Client: The target is centrosomal protein of 104 kDa, with this sequence: GPHMDEHYLDNLCIFCGERSEEFTEEGLDLHYWKHCLMLTRCDHCKQVVEISSLTEHLLTECDKKDGFGKCYRCSEAVFKEELPRHIKHKDCNPAKPEKLANRCPLCHENFSPGEEAWKAHLMGPAGCTMNLRK

The starting minibinder is: SRQAAHFMSFMGKAKKITLRILNRLIADIEEGTGEAKELAAEYKAIMKEEMAKFLAEMKKIKEEEAAEQQ

Structure prediction before any mutation:
Amino acid sequence: GPHMDEHYLDNLCIFCGERSEEFTEEGLDLHYWKHCLMLTRCDHCKQVVEISSLTEHLLTECDKKDGFGKCYRCSEAVFKEELPRHIKHKDCNPAKPEKLANRCPLCHENFSPGEEAWKAHLMGPAGCTMNLRK
Amino acid sequence: SRQAAHFMSFMGKAKKITLRILNRLIADIEEGTGEAKELAAEYKAIMKEEMAKFLAEMKKIKEEEAAEQQ
């Protein structure tokens, strides 16, 4: 049916897909700030960001971005002062090419590409074990 | 599909706008400033414009698909 009208965004969390009568403007703000399983608060600049974009945020947008470098093995953001030690130890789980897999910055696992795979990973009972909002 | 691609493009913009508004609100609350209302009004207007563009583009796509079936 025609669910694509000017009211489509009413009472909807566009990140996790939940609809609820509690999702007034203020209810959604609280949901985004504290509860949405697809969002996290950056430990460094305190901005709420999508978990799927956290690595990009740390490297390119965060107030503290100048202190991060990218590990070529795992593709994750690592403090520059720790990066040589991180690379030397080779303890990190290697990243797969982005076209072939998503990479979770919380649990460091590679998984199926696409947005639905992100939802399954971050919100599902068998997915990410490190999502603090669960 | 063309409809799915346009929907995903719109949703990407909506997500960025939503977080911009939210993060200003959080900063106002935690820092004791009052800038979030003005910023929210600006970004809500942008959101309305993007929704209108999205709906117009979806109407065009549906009309083109209907014409292709004749």

Every structure and outcome here comes from a computed model of the complex, not from measurement. What happens with alanine in place of the binder's Ser9 and arginine in place of Lys44?

Consultant: The pair is predicted to be beneficial and becomes the baseline. Position 9, in helix 1, has no steady target contact either way. In helix 2, Arg44 keeps the lysine's salt bridge to the target's Glu25 and also packs against it. That may help, but neither mutation can be credited alone.

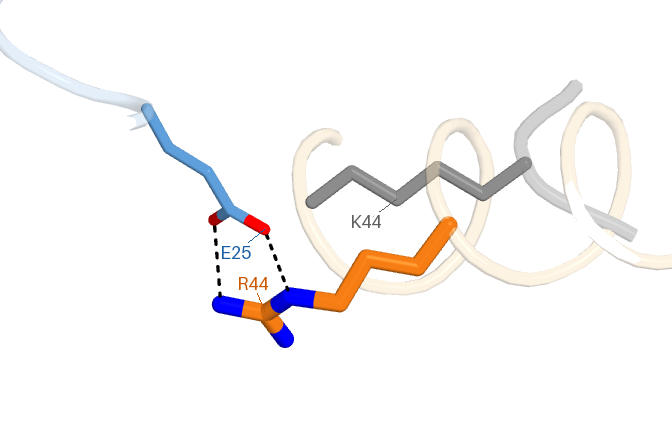
Arginine in place of Lys44 beside Glu25, with the old side chain gray, the new one orange and target residues blue. Only one of the repeated predictions is pictured each time, with dashes for its possible hydrogen bonds; the text goes by what most predictions agree on, which may be fewer bonds.

Client: What about tryptophan in place of Lys15, in helix 1?

Consultant: It scores far below the baseline. Lys15 packs on the target's Ile14 and Phe15 and forms salt bridges with its Glu50 and Glu115. Tryptophan keeps the packing and hydrogen-bonds to the Ile14 backbone, but loses the bridges. Its broad, rigid ring may fit poorly where a flexible chain lay.

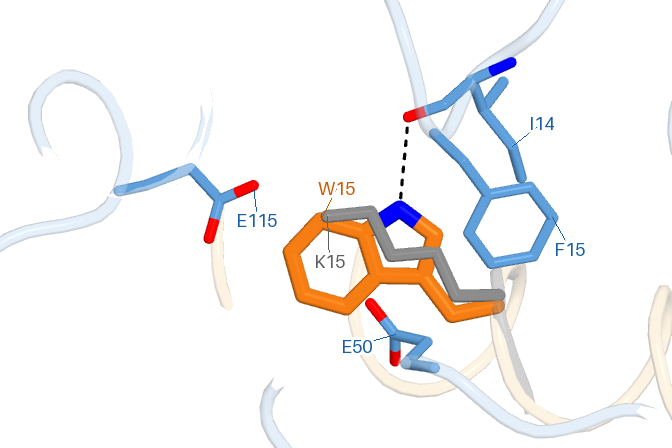
Tryptophan in place of Lys15, with the target's Ile14, Phe15, Glu50 and Glu115.

Client: And methionine in place of Phe10?

Consultant: That is computed to be unfavorable. In the baseline, this helix 1 ring rests on the target's Met4, whereas methionine finds no steady contact. A flat ring probably offers the better packing surface.

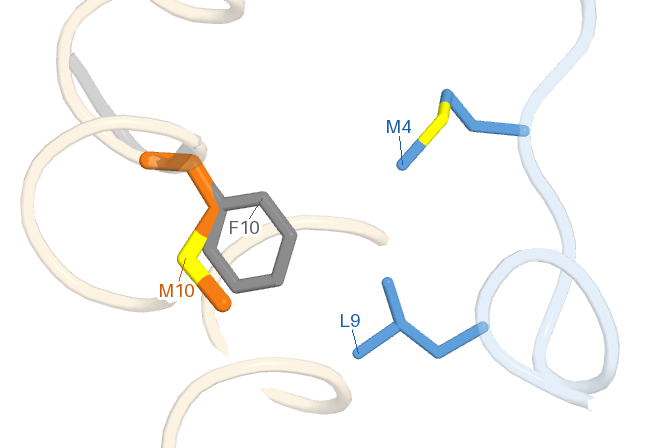
Methionine in place of Phe10, with the target's Met4 and Leu9.

Client: How does tyrosine in place of Lys15 fare?

Consultant: It ranks lower than the baseline. Like tryptophan, it packs on the target's Ile14 and Phe15 without the salt bridges. These designs cannot tell us whether the ring or the missing charge is responsible.

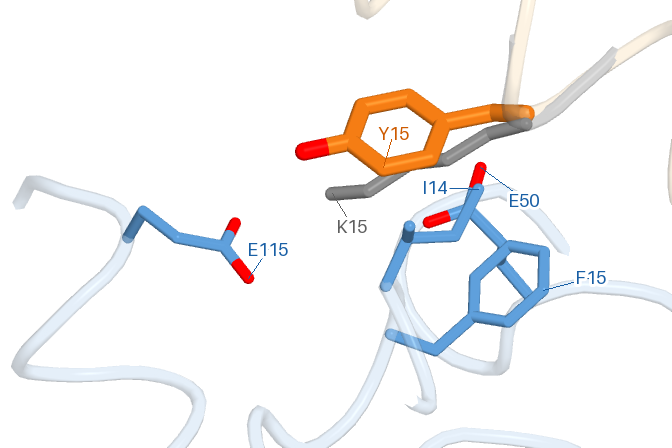
Tyrosine in place of Lys15, with the target's Ile14, Phe15, Glu50 and Glu115.

Client: Suppose we put valine in place of Leu22 and glutamate in place of Lys37?

Consultant: Together they are predicted to be neutral, so the baseline stands. In helix 1, the shorter valine still meets the target's Asp29 and Tyr32 but no longer reaches its Val48. Position 37, in helix 2, has no steady target contact with either charge. The trimming seems tolerated, though the mutations could offset each other.

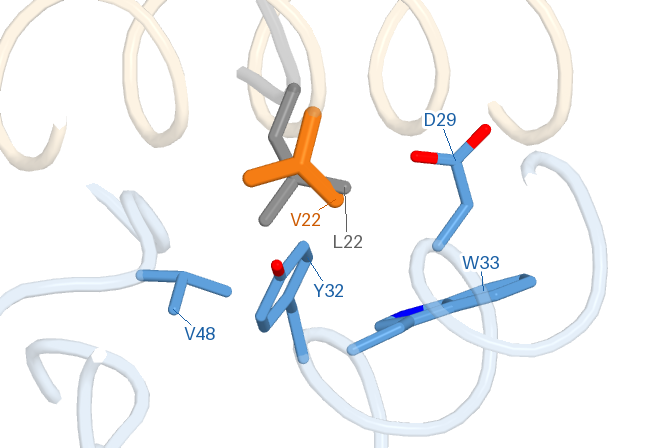
Valine in place of Leu22, with the target's Asp29, Tyr32, Trp33 and Val48.

Client: What does valine in place of Phe7 do?

Consultant: It is predicted to weaken binding. Phe7, early in helix 1, spans the target's Met4 and Tyr8, while valine reaches only Met4. The binder's Met51 also loses touch with Met4, suggesting that the large ring supports a shared hydrophobic cluster.

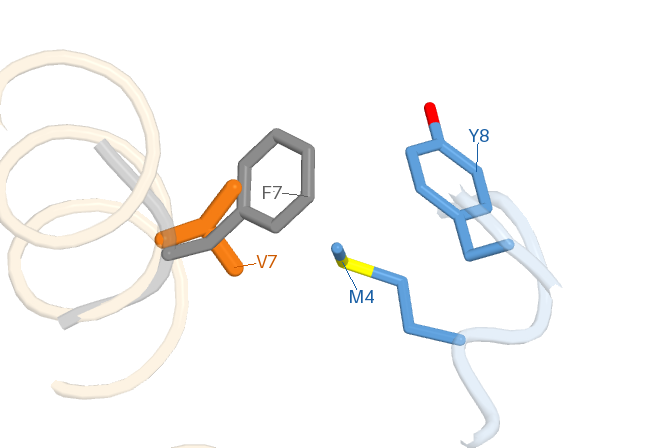
Valine in place of Phe7, with the target's Met4 and Tyr8.

Client: Now take glutamate in place of Ile29 with lysine in place of Phe54.

Consultant: This design scores below the baseline. Ile29, in helix 1, packs on the target's Trp33, which glutamate only grazes. Phe54, in helix 2, packs on the target's Met4, a contact lysine gives up. The binder's Lys15 also loses its bridge to Glu50, and its Asn23 a hydrogen bond to Gln47. Charged side chains probably suit these nonpolar partners poorly, but the two effects cannot be separated.

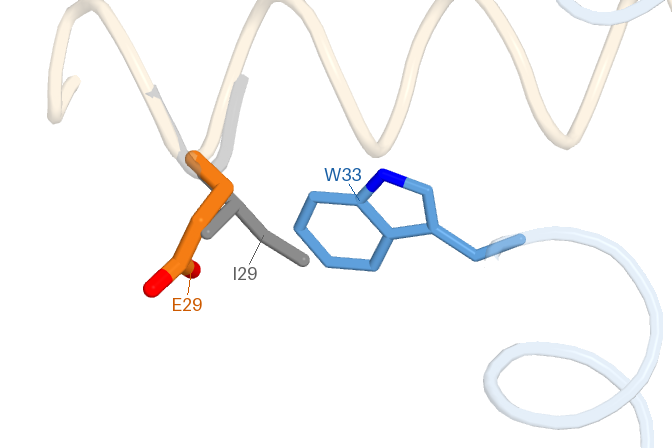
Glutamate in place of Ile29, with the target's Trp33.

Client: And phenylalanine in place of Leu55, in helix 2?

Consultant: The mutation is predicted to be deleterious. Both side chains pack on the target's Met4, Asp5 and Glu6, so the contacts at this position don't explain it. The ring may fit that loop less comfortably.

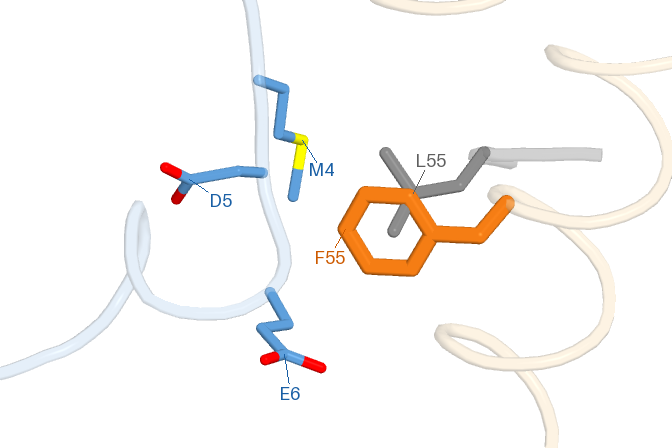
Phenylalanine in place of Leu55, with the target's Met4, Asp5 and Glu6.

Client: What about alanine in place of Leu25?

Consultant: It ranks higher and becomes the baseline. Leu25, in helix 1, lies against the target's Asp29, while alanine makes no steady contact. Removing a greasy group from beside a carboxylate may help, but that is tentative. Packing also drops away elsewhere, including between the binder's Ile29 and the target's Trp33, so the contacts offer no clear explanation.

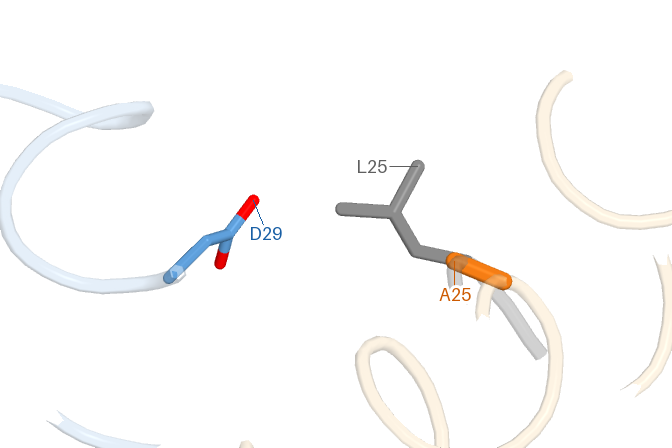
Alanine in place of Leu25, with the target's Asp29.

Client: How about proline in place of Phe7 and histidine in place of Thr18?

Consultant: The combination is computed to be strongly unfavorable. Phe7 covers the target's Pro2, Met4 and Tyr8 in this baseline, whereas proline just brushes Met4 and may distort helix 1. Further along that helix, histidine keeps the threonine's contact with the target's Tyr32 but exchanges Phe15 for Ile14. Either mutation could contribute.

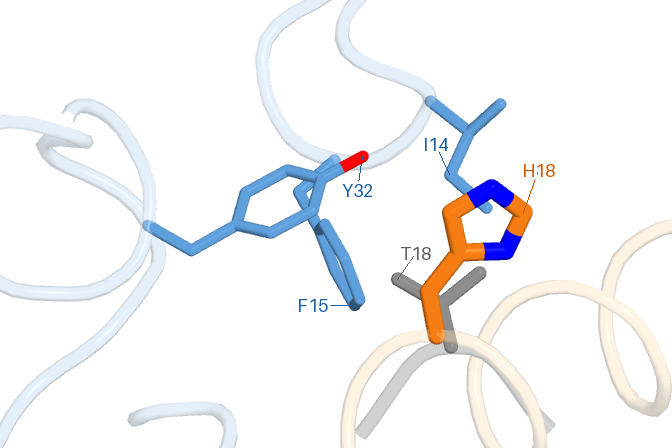
Histidine in place of Thr18, with the target's Ile14, Phe15 and Tyr32.

Client: What happens with tryptophan in place of Leu55?

Consultant: It ranks far lower than the baseline, although it still packs on the target's Met4, Asp5 and Glu6. Taken with phenylalanine, this suggests that the site accommodates leucine's shape better than a bulky ring.

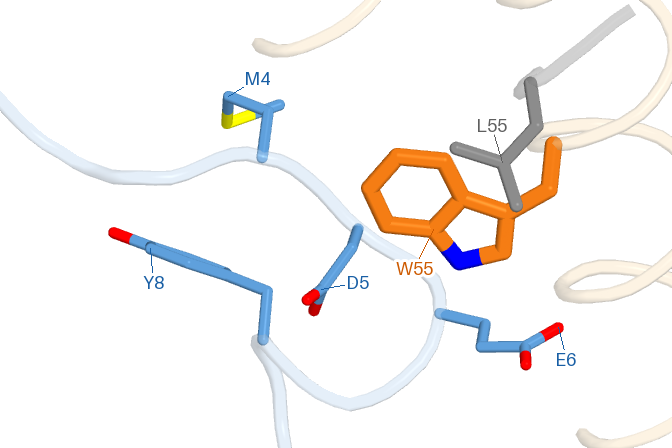
Tryptophan in place of Leu55, with the target's Met4, Asp5, Glu6 and Tyr8.

Client: And phenylalanine in place of Ile26, in helix 1?

Consultant: Binding is predicted to weaken. Ile26 sits in light contact with the target's Trp33, Arg41, Lys46 and Val48, while phenylalanine packs squarely on Trp33. That looks like a gain, so the contacts leave the result unexplained.

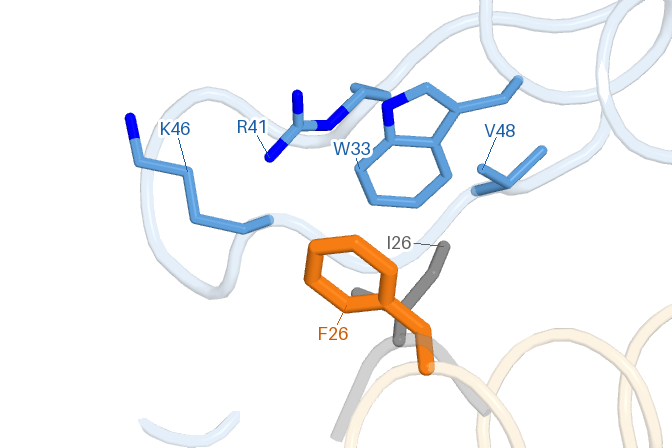
Phenylalanine in place of Ile26, with the target's Trp33, Arg41, Lys46 and Val48.

Client: What does serine in place of Met51 do?

Consultant: It scores below the baseline. Met51 reaches from helix 2 to the target's Met4 and Leu9, but serine only skims Leu9. A short, polar side chain probably leaves this hydrophobic patch poorly covered.

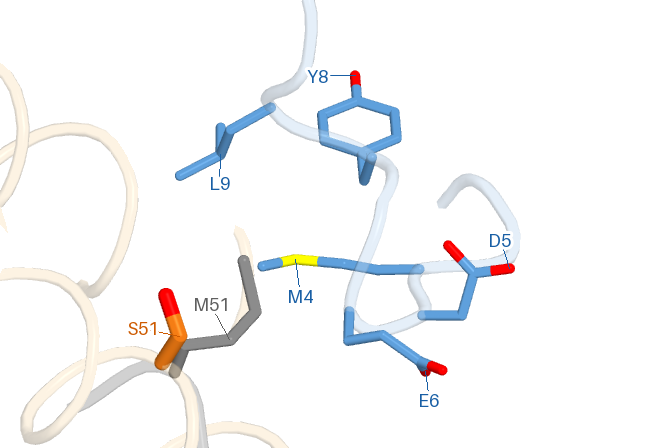
Serine in place of Met51, with the target's Met4, Asp5, Glu6, Tyr8 and Leu9.

Client: And proline in place of Leu55?

Consultant: That is predicted to be deleterious. The packing on the target's Met4, Asp5 and Glu6 disappears, and proline, lacking a backbone hydrogen-bond donor, may disturb helix 2. This position seems to need both reach and the right shape.

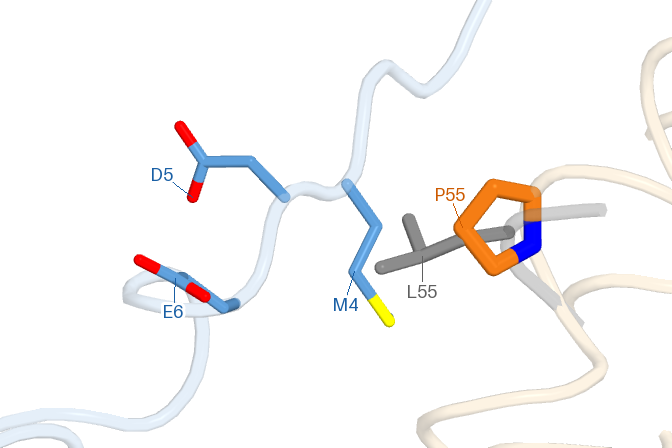
Proline in place of Leu55, with the target's Met4, Asp5 and Glu6.

Client: How does histidine in place of Ile21 fare?

Consultant: It is computed to be favorable and is carried into the baseline. Ile21, in helix 1, has no steady target contact, while histidine lightly touches the target's Asp29. The binder's Leu22 and Ile29 also gain packing on the target's Trp33. A polar ring may suit the acidic neighbor, though so faint a contact leaves the reason uncertain.

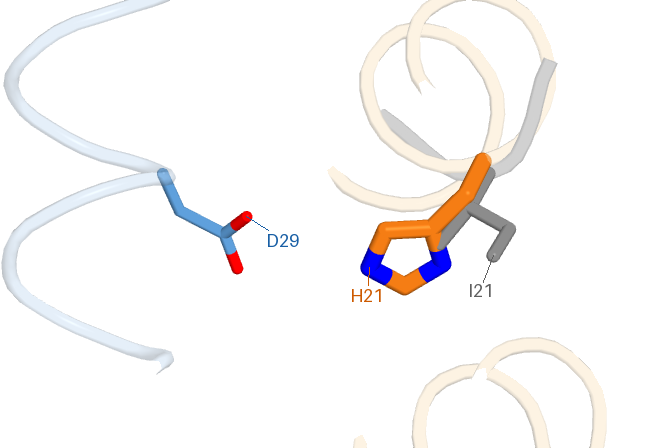
Histidine in place of Ile21, with the target's Asp29.

Client: What about methionine in place of Lys15?

Consultant: It is predicted to be neutral, and lysine stays. Methionine preserves the packing on the target's Ile14 and Phe15 while losing the bridge to Glu115, the only one Lys15 makes in this baseline. Charge therefore seems dispensable here, and the aromatics probably suffered from their shape, although they were compared with an earlier baseline.

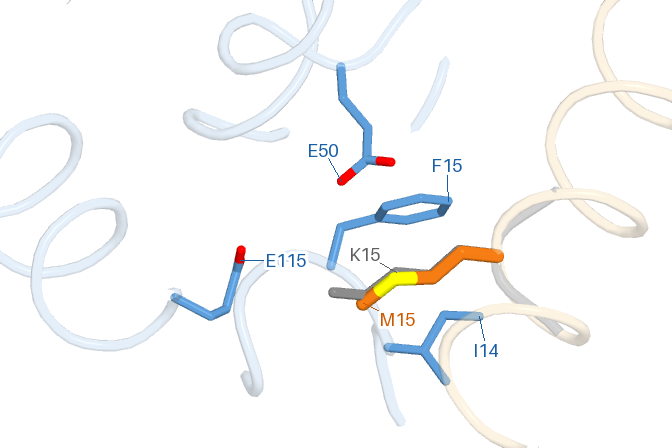
Methionine in place of Lys15, with the target's Ile14, Phe15, Glu50 and Glu115.

Client: Which design is best overall?

Consultant: The one combining Ala9, His21, Ala25 and Arg44. It ranks far higher than the start, and its interface is predicted with confidence. Its sequence is: SRQAAHFMAFMGKAKKITLRHLNRAIADIEEGTGEAKELAAEYRAIMKEEMAKFLAEMKKIKEEEAAEQQ

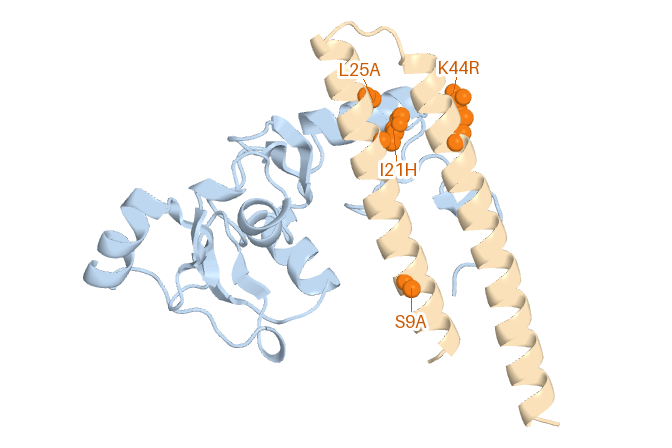
The whole final complex, with the target pale blue, the binder pale orange and side chains that differ from the start as orange spheres.

Client: So what does this target want from a binder?

Consultant: The predictions favor hydrophobic cover for the target's Met4, Tyr8 and Leu9, supplied by the binder's Phe7, Phe10, Met51 and Phe54, with Leu55 against the loop from Met4 to Glu6. Binder position 15 suits a long, flexible chain, lysine or methionine, over the target's Ile14 and Phe15.

Along helix 1, Met11, Thr18 and Leu19 extend the packing, and aliphatic side chains at 22, 26 and 29 meet the target's Trp33. The binder's Asn23 hydrogen-bonds to the backbone of the target's Val48, while its Glu30 and Arg44 pair with the target's Arg41 and Glu25, though none of these is tested in isolation. Near the target's Asp29, the predictions favor histidine at binder position 21 and alanine at 25 over larger greasy residues.

They argue against aromatic rings at binder positions 15, 26 and 55, smaller side chains at 7, 10 and 51, proline at helical contact positions, and charging 29 and 54 together.